Interviewer: The starting design is a nanobody against a SnoaL-like domain-containing protein from Alphaproteobacteria, possibly just one domain of it.

The target sequence is: MARRNPGDRRKDAPVNSAVRPRGVTVQLLEDIGAAFNRHDIDAIIGFFAEDGEFDNARGPEIFGRRHTGKAELRAFFGELMAALPDIQWHAIDNRVDGDKGYSQWHRQATLPDGTVQDWLGLDIFTFKDGLIAKKDTYFKIVE

The nanobody starts as: EVQLVESGGGVVQPGGSLRLSCVASRIDVSTKSMAWYRQTPGNQRDWLATIFHDGDLEYADSVKGRFTVSRDNAKNTVYLQMNSLRPEDTALYYCRDIFDDYWGQGTLVTVSS

Modelled complex:
Amino acid sequence: MARRNPGDRRKDAPVNSAVRPRGVTVQLLEDIGAAFNRHDIDAIIGFFAEDGEFDNARGPEIFGRRHTGKAELRAFFGELMAALPDIQWHAIDNRVDGDKGYSQWHRQATLPDGTVQDWLGLDIFTFKDGLIAKKDTYFKIVE
Amino acid sequence: EVQLVESGGGVVQPGGSLRLSCVASRIDVSTKSMAWYRQTPGNQRDWLATIFHDGDLEYADSVKGRFTVSRDNAKNTVYLQMNSLRPEDTALYYCRDIFDDYWGQGTLVTVSS
């Protein structure tokens, strides 16, 4: 499986991740999903605004559990990918409406006990200046 | 169940140093991204430093060069070494397990002339 990092050959330094599409497009959602599927933590974090929020589907609040800012996001997503090294989000549909994006997917992973997780999920993105201001995640949890 | 217990706070003069400790129970700090935050009354908690699950380090600009985060896996403890302290560093300091969102109760640092 080709990894984005070795095959990307981007000529620019990470600073060029700041030159992002002005508009919210389906291609942007696809690029975000691809970064998650490559486990490319630097690319993932680069899509977020400096104070961007992630609302995890599980947590003690009505919005789940909120992580704010790039340091927290890097810690959360990096630990998730280390814990579930084969985790993948297989796209079902991507839609945009103004500064909102909607990504529907299957999340598949092998848990430490060997159980295979396969959940339908949805991200509702809110963008500001082409960056993720909020990633609001929902699951259909198979019990 | 999970507990994070901070200690090492106190009163110190400007330019002084303190080392804060965060002793964890029921989690293994060697596999976690652990962070330090601080809070003044009436304000949100401000992120200061993270030691990531893979050992990488990151610091807020306001403390870079003055504060150092580290951990001792044998003691299941995370440290914040604070040097060149300033009056604006006066705050309640918290340790956090970012992924699972566990917080300690805090330890007070007062920097006053």
């Amino acid at each position: 499986m080709a990894r984005r990092n070795p095959g990307d050959r981007r000529k620019d330094a990470p600073v060029n991740s700041a030159v992002r599409p002005r508009g919210v497009t389906v291609q942007l959602l696809e690029d975000i999903g691809a970064a998650f599927n490559r486990h490319d933590i630097d690319a993932i974090i680069g899509f977020f605004a400096e104070d961007g929020e992630f609302d995890n589907a599980r947590g003690p609040e009505i919005f789940g559990r909120r992580h704010t800012g790039k340091a927290e996001l890097r810690a959360f997503f990096g630990e998730l990918m280390a814990a579930l090294p084969d985790i993948q989000w297989h796209a079902i549909d991507n839609r945009v409406d103004g500064d909102k994006g909607y990504s529907q997917w299957h999340r598949q992973a092998t848990l430490p006990d060997g159980t295979v997780q396969d959940w339908l999920g949805l991200d509702i993105f809110t963008f500001k200046d082409g960056l993720i201001a909020k990633k609001d995640t929902y699951f259909k949890i198979v019990e | 169940e999970v507990q994070l217990v901070e200690s090492g706070g106190g009163v110190v003069q400007p330019g002084g140093s303190l080392r804060l400790s965060c002793v964890a129970s029921r989690i293994d700090v060697s596999t976690k991204s652990m962070a330090w935050y601080r809070q003044t009354p009436g304000n949100q908690r401000d992120w200061l430093a993270t030691i990531f699950h893979d050992g990488d380090l990151e610091y807020a600009d306001s403390v870079k060069g003055r504060f150092t985060v580290s951990r001792d896996n044998a003691k299941n403890t995370v440290y914040l070494q604070m040097n060149s302290l300033r009056p604006e560093d006066t705050a309640l300091y918290y340790c956090r397990d970012i992924f699972d969102d566990y917080w300690g109760q805090g330890t007070l640092v007062t920097v006053s002339s």

Numbering runs sequentially along each chain, with no antibody scheme. How does it sit?

Designer: Every structure and effect here is computed, by comparing predicted interfaces, and none is measured. The binder lies along a target helix. In CDR1, Lys32 and Ser33 engage the target's Glu79, while CDR2's Phe52 and His53 cover Arg74, Ala75, Gly78 and Glu79. From the framework, Trp47 rests on the target's Ala71 and Tyr37 hydrogen-bonds to Glu72. CDR3 packs Ile98 and Phe99 against the helix and makes salt bridges from Arg96 to the target's Glu72 and from Asp101 to Arg65, on a strand.

Interviewer: The first mutant changes Thr31 to Gln and Thr50 to Leu. These threonines only graze the target's Glu79 and Ala71, respectively. What happens?

Designer: Computed binding goes up, and this becomes the running best. Gln31 still only brushes Glu79, while Leu50 packs against the target's Ala71 and Ala75, and the binder's Ile98 loses contact with Glu72. Leucine suits alanines chemically, but the pair doesn't show which mutation helps.

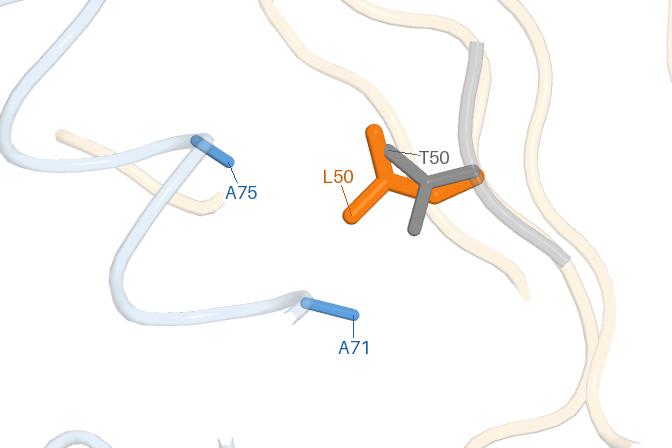
Thr50 to Leu beside Ala71 and Ala75, with the old side chain gray, the new one orange and target residues blue. In every panel, a dashed line is a polar contact in that particular model; the discussion ignores those that don't recur across predictions.

Interviewer: Next come Ser33 to Arg and Phe99 to Val. The serine sits on the target's Ala75 and makes a backbone hydrogen bond to Glu79; the ring lies against Phe76, Glu79 and Leu80.

Designer: That is expected to hurt badly, and no reliable pose emerges. Arginine may crowd the helix, or valine may leave the hydrophobic patch uncovered.

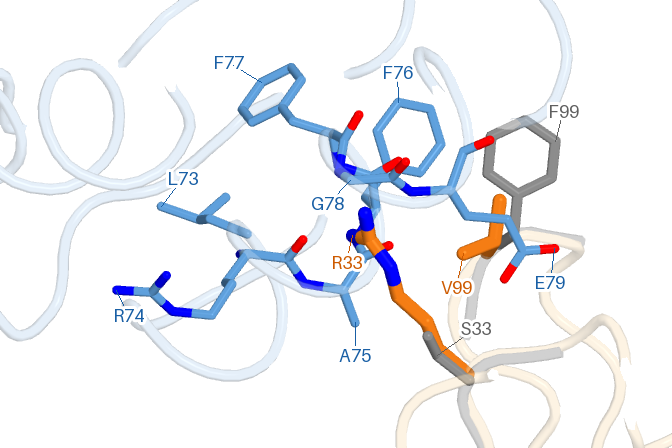
Ser33 to Arg and Phe99 to Val, overlaid on the earlier pose, near the target's Ala75, Phe76 and Glu79.

Interviewer: What about Phe99 to Val with Glu58 to Met? The binder's Glu58 hardly reaches the target's Ala71.

Designer: Computed binding again goes far down, with the placement uncertain. Losing the ring is the common factor and the natural suspect, though neither mutant isolates it.

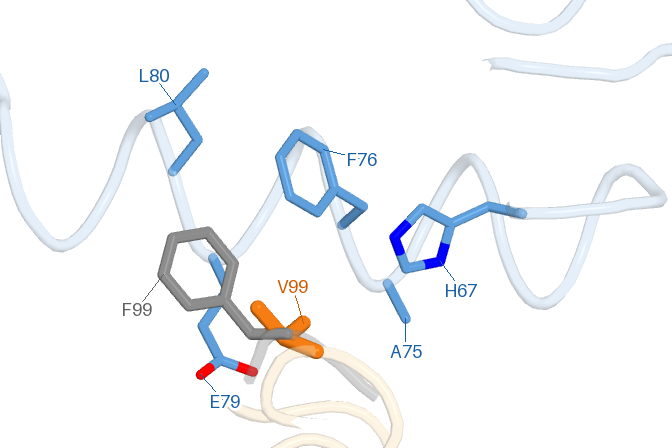
Phe99 to Val near the target's Phe76, Glu79 and Leu80.

Interviewer: And Ile98 to Leu alone? This CDR3 residue rests on the target's Ala75.

Designer: It is expected to hurt a great deal; the binder has no dependable pose. The two side chains are the same size, so shape probably matters, with isoleucine branching closer to the backbone.

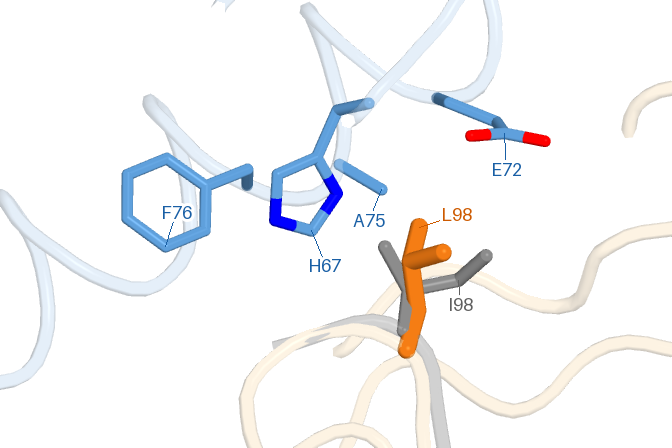
Ile98 to Leu among the target's His67, Glu72, Ala75 and Phe76.

Interviewer: Suppose the same contact with Ala75 is changed by Ile98 to Val.

Designer: Computed binding goes down, though less severely. Val98 touches the target's Glu72 and Ala75, and the binder's Asp56 gains a salt bridge to Arg74, so the contacts don't explain the drop. Perhaps the early branch preserves the pose while the shorter side chain fills less space. Ile98 stays.

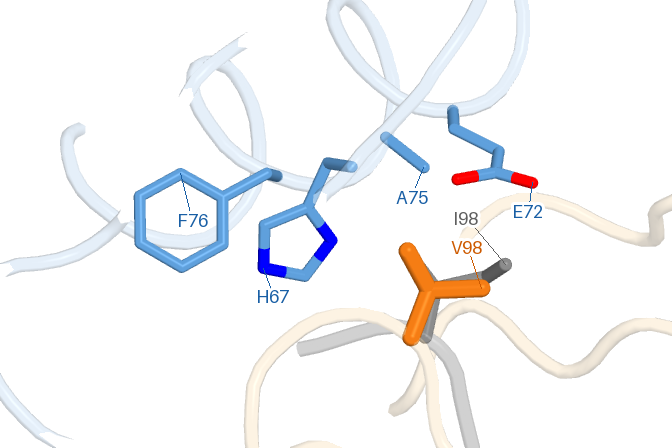
Ile98 to Val among the target's His67, Glu72, Ala75 and Phe76.

Interviewer: Now take Ser33 to Asp with Asp100 to Gly. The serine contacts the target's Ala75 and Glu79, and the aspartate just skims Arg65.

Designer: Together they are expected to hurt heavily, leaving no trustworthy pose. Asp33 would put negative charge beside the target's Glu79, and glycine could loosen CDR3. Either might be responsible.

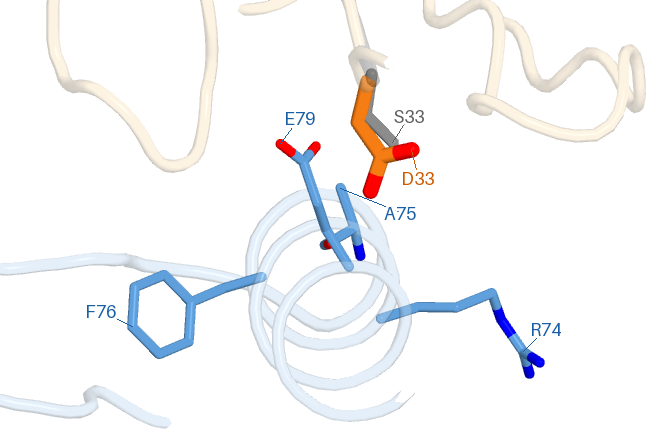
Ser33 to Asp, overlaid on the earlier pose, near the target's Ala75 and Glu79.

Interviewer: In CDR2, Phe52 lies against the target's Arg74 and Ala75. What does Phe52 to Asn do?

Designer: Computed binding goes up, so Asn52 joins Gln31 and Leu50 in the running best. It makes only glancing contact with Ala75, but the binder's Glu58 now forms a salt bridge with the target's Arg74. Removing the ring plausibly lets those charges meet.

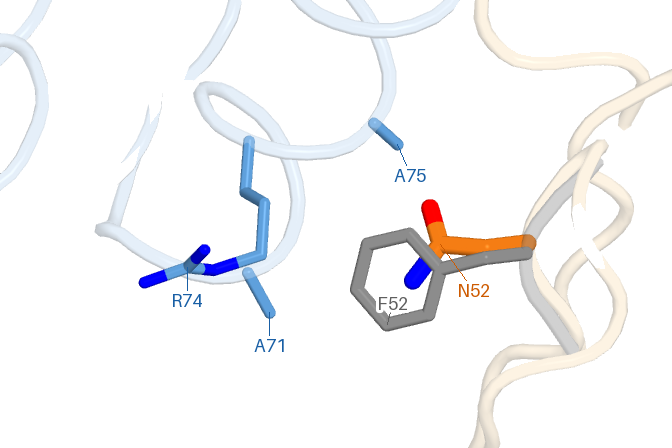
Phe52 to Asn near the target's Ala71, Arg74 and Ala75.

Interviewer: Another mutant pairs Lys32 to Tyr with Phe99 to Gln. The lysine packs and forms a salt bridge with the target's Glu79, and the ring covers Phe76, Glu79 and Leu80.

Designer: Computed binding goes down steeply, and no clear pose is predicted. A positive charge and a hydrophobic surface disappear together, so I can't divide the blame.

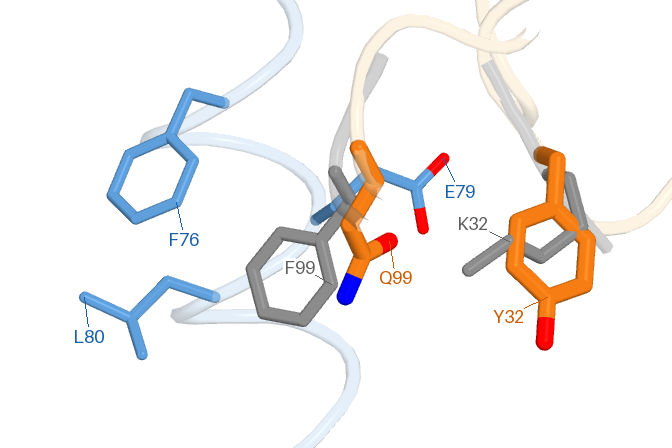
Lys32 to Tyr and Phe99 to Gln around the target's Phe76, Glu79 and Leu80.

Interviewer: In the running best, the binder's Asp100 is near the target's Glu79, negative beside negative. How does Asp100 to Leu fare?

Designer: It is expected to hurt. Leu100 only grazes the target's Arg65, and the binder's Lys32 stops packing on Glu79. The aspartate may help organize the loops, which could outweigh the repulsion.

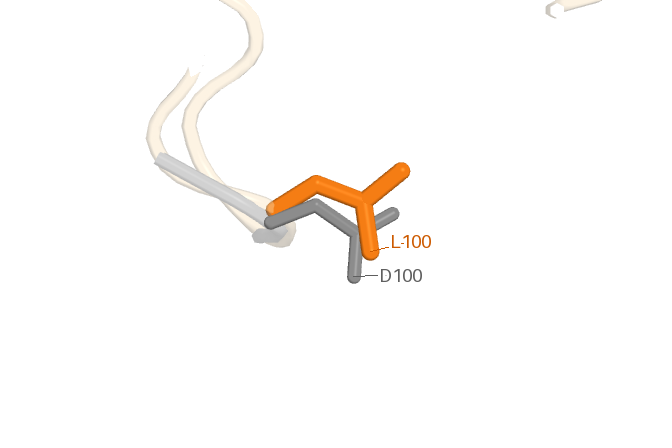
Asp100 to Leu, with no target residue close enough to be drawn.

Interviewer: And Lys32 to Asn by itself, at the salt bridge with the target's Glu79?

Designer: Computed binding goes far down, and the pose becomes unreliable. Asparagine is shorter and neutral, which suggests that lysine's reach and charge help anchor the binder.

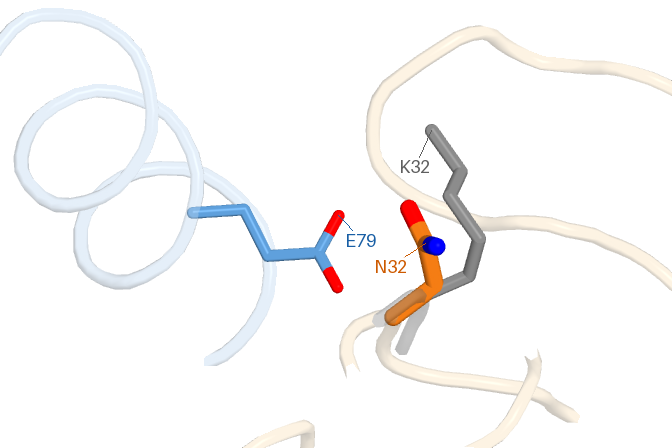
Lys32 to Asn beside the target's Glu79.

Interviewer: Consider Asp28 to Ala with His53 to Tyr. The aspartate has no consistent target contact, and the histidine leans on Gly78 and Glu79.

Designer: Computed binding holds about level, so neither is carried forward. Tyr53 keeps those contacts and reaches the target's Ala82, while the binder's Ser33 gains a hydrogen bond to Glu79. A larger ring seems to fit here, but the pair brings no net benefit.

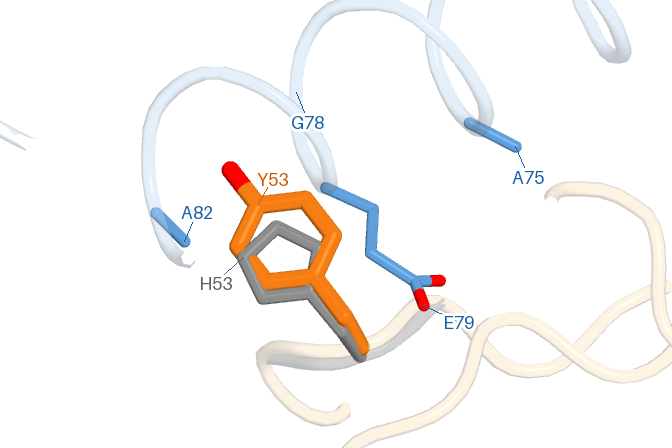
His53 to Tyr near the target's Gly78, Glu79 and Ala82.

Interviewer: What follows from Ser33 to Asn with Leu50 to Arg? The serine meets the target's Ala75 and Glu79, and the leucine now packs on Ala71.

Designer: The combination is expected to hurt severely, with no convincing pose. Asparagine may be too large for the serine's space, or arginine may sit poorly by Ala71 and the target's positive Arg74.

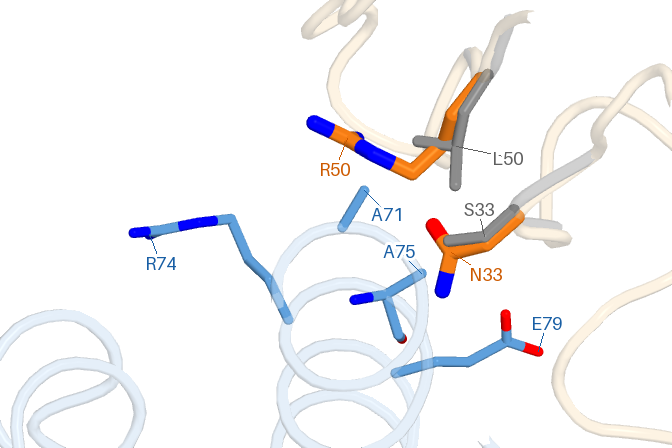
Ser33 to Asn and Leu50 to Arg, overlaid on the earlier pose, near the target's Ala71, Arg74, Ala75 and Glu79.

Interviewer: Then there is His53 to Phe with Asp100 to Asn. The histidine touches the target's Gly78 and Glu79, and the aspartate lies near that glutamate.

Designer: Computed binding goes down sharply, and the binder can't be placed with confidence. Phenylalanine lacks the polar groups of histidine and tyrosine, while asparagine removes a charge the loop may need. The two effects can't be separated.

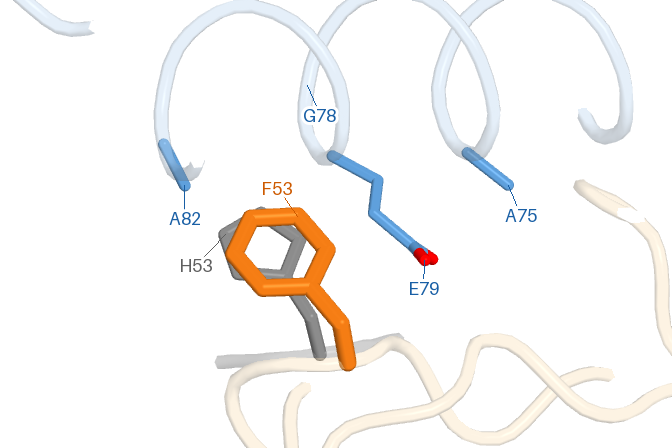
His53 to Phe near the target's Gly78, Glu79 and Ala82.

Interviewer: The binder's Asn52 only brushes the target's Ala75. What about Asn52 to Lys?

Designer: That is expected to hurt greatly, and the pose is left uncertain. A long positive side chain could repel the target's Arg74 or compete with it for the binder's Glu58.

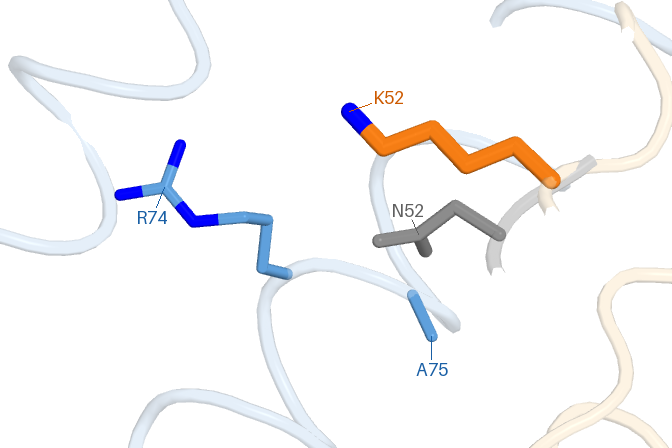
Asn52 to Lys near the target's Arg74 and Ala75.

Interviewer: Now Ser33 to Asn comes with Arg96 to Tyr. The serine sits at the target's Ala75 and Glu79, and the arginine forms a salt bridge with Glu72.

Designer: Computed binding goes a long way down, without a reliable pose. Crowding at position 33 or the missing charge could each account for it.

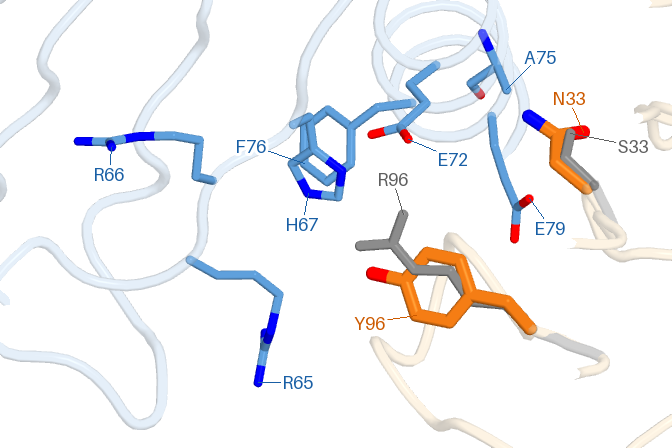
Ser33 to Asn and Arg96 to Tyr, overlaid on the earlier pose, near the target's Glu72, Ala75 and Glu79.

Interviewer: Leu50 rests on the target's Ala71. What does Leu50 to Thr, the original residue, do?

Designer: It is expected to help, and the running best now carries only Gln31 and Asn52. Thr50 has no lasting target contact, so contacts don't explain the gain. Leucine's value may depend on its neighbors, since it arrived alongside Gln31 while Phe52 was still present.

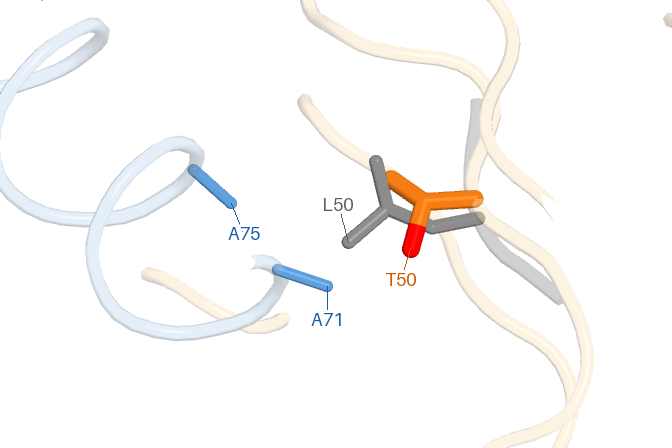
Leu50 to Thr near the target's Ala71 and Ala75.

Interviewer: How about Phe99 to Ile alone, where the ring meets the target's Phe76, Glu79 and Leu80?

Designer: Computed binding goes down drastically, and no firm pose remains. Hydrophobicity alone seems insufficient. The patch probably needs a broad aromatic face, which also fits the mutants containing valine or glutamine here.

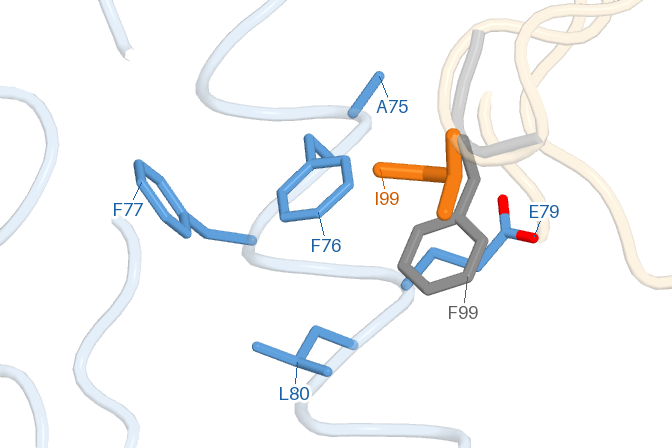
Phe99 to Ile, overlaid on the earlier pose, near the target's Phe76, Glu79 and Leu80.

Interviewer: And Arg96 to Tyr on its own, at the salt bridge with the target's Glu72?

Designer: It is expected to hurt badly. Tyr96 only skims the target's His67 and Glu72, although the binder's Ile98 gains contact with Phe76. That extra packing apparently can't replace the charge pair.

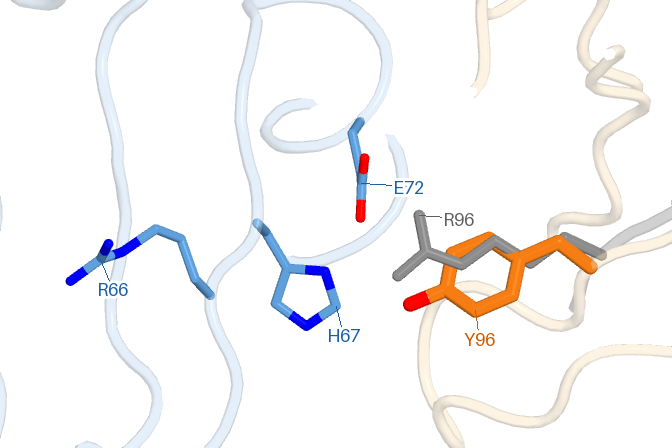
Arg96 to Tyr near the target's Arg66, His67 and Glu72.

Interviewer: Which design comes out best overall?

Designer: The one with Thr31 to Gln and Phe52 to Asn. Its computed binding is far above the start's, and its interface is confidently predicted. Only Asn52 is shown to help in a single mutant; Gln31's share is unresolved.

Its sequence is: EVQLVESGGGVVQPGGSLRLSCVASRIDVSQKSMAWYRQTPGNQRDWLATINHDGDLEYADSVKGRFTVSRDNAKNTVYLQMNSLRPEDTALYYCRDIFDDYWGQGTLVTVSS

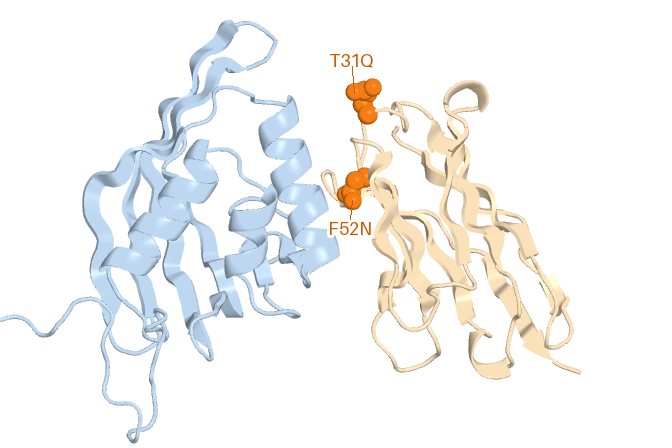
The whole final complex, with the target pale blue, the binder pale orange and side chains differing from the start as orange spheres.

Interviewer: So what does this target want from a binder?

Designer: The predictions favor positive partners for the helix's glutamates: the binder's Lys32 for Glu79 and Arg96 for Glu72. They favor isoleucine at 98 over the target's Ala75, and phenylalanine at 99 against Phe76 and Leu80. A small neutral residue at 52 appears to let the binder's Glu58 reach Arg74, and with it threonine is preferred to leucine at 50.

The binder's Tyr37, Trp47 and Asp101 keep their contacts with Glu72, Ala71 and Arg65, though they go untested. Ser33 looks worth keeping, but its replacements all come in pairs, and position 53 seems to accept histidine or tyrosine. The predictions argue against lysine at 52, reshaping Ile98 or Phe99, neutralizing Lys32 or Arg96, and replacing Asp100 merely because it lies near a like charge.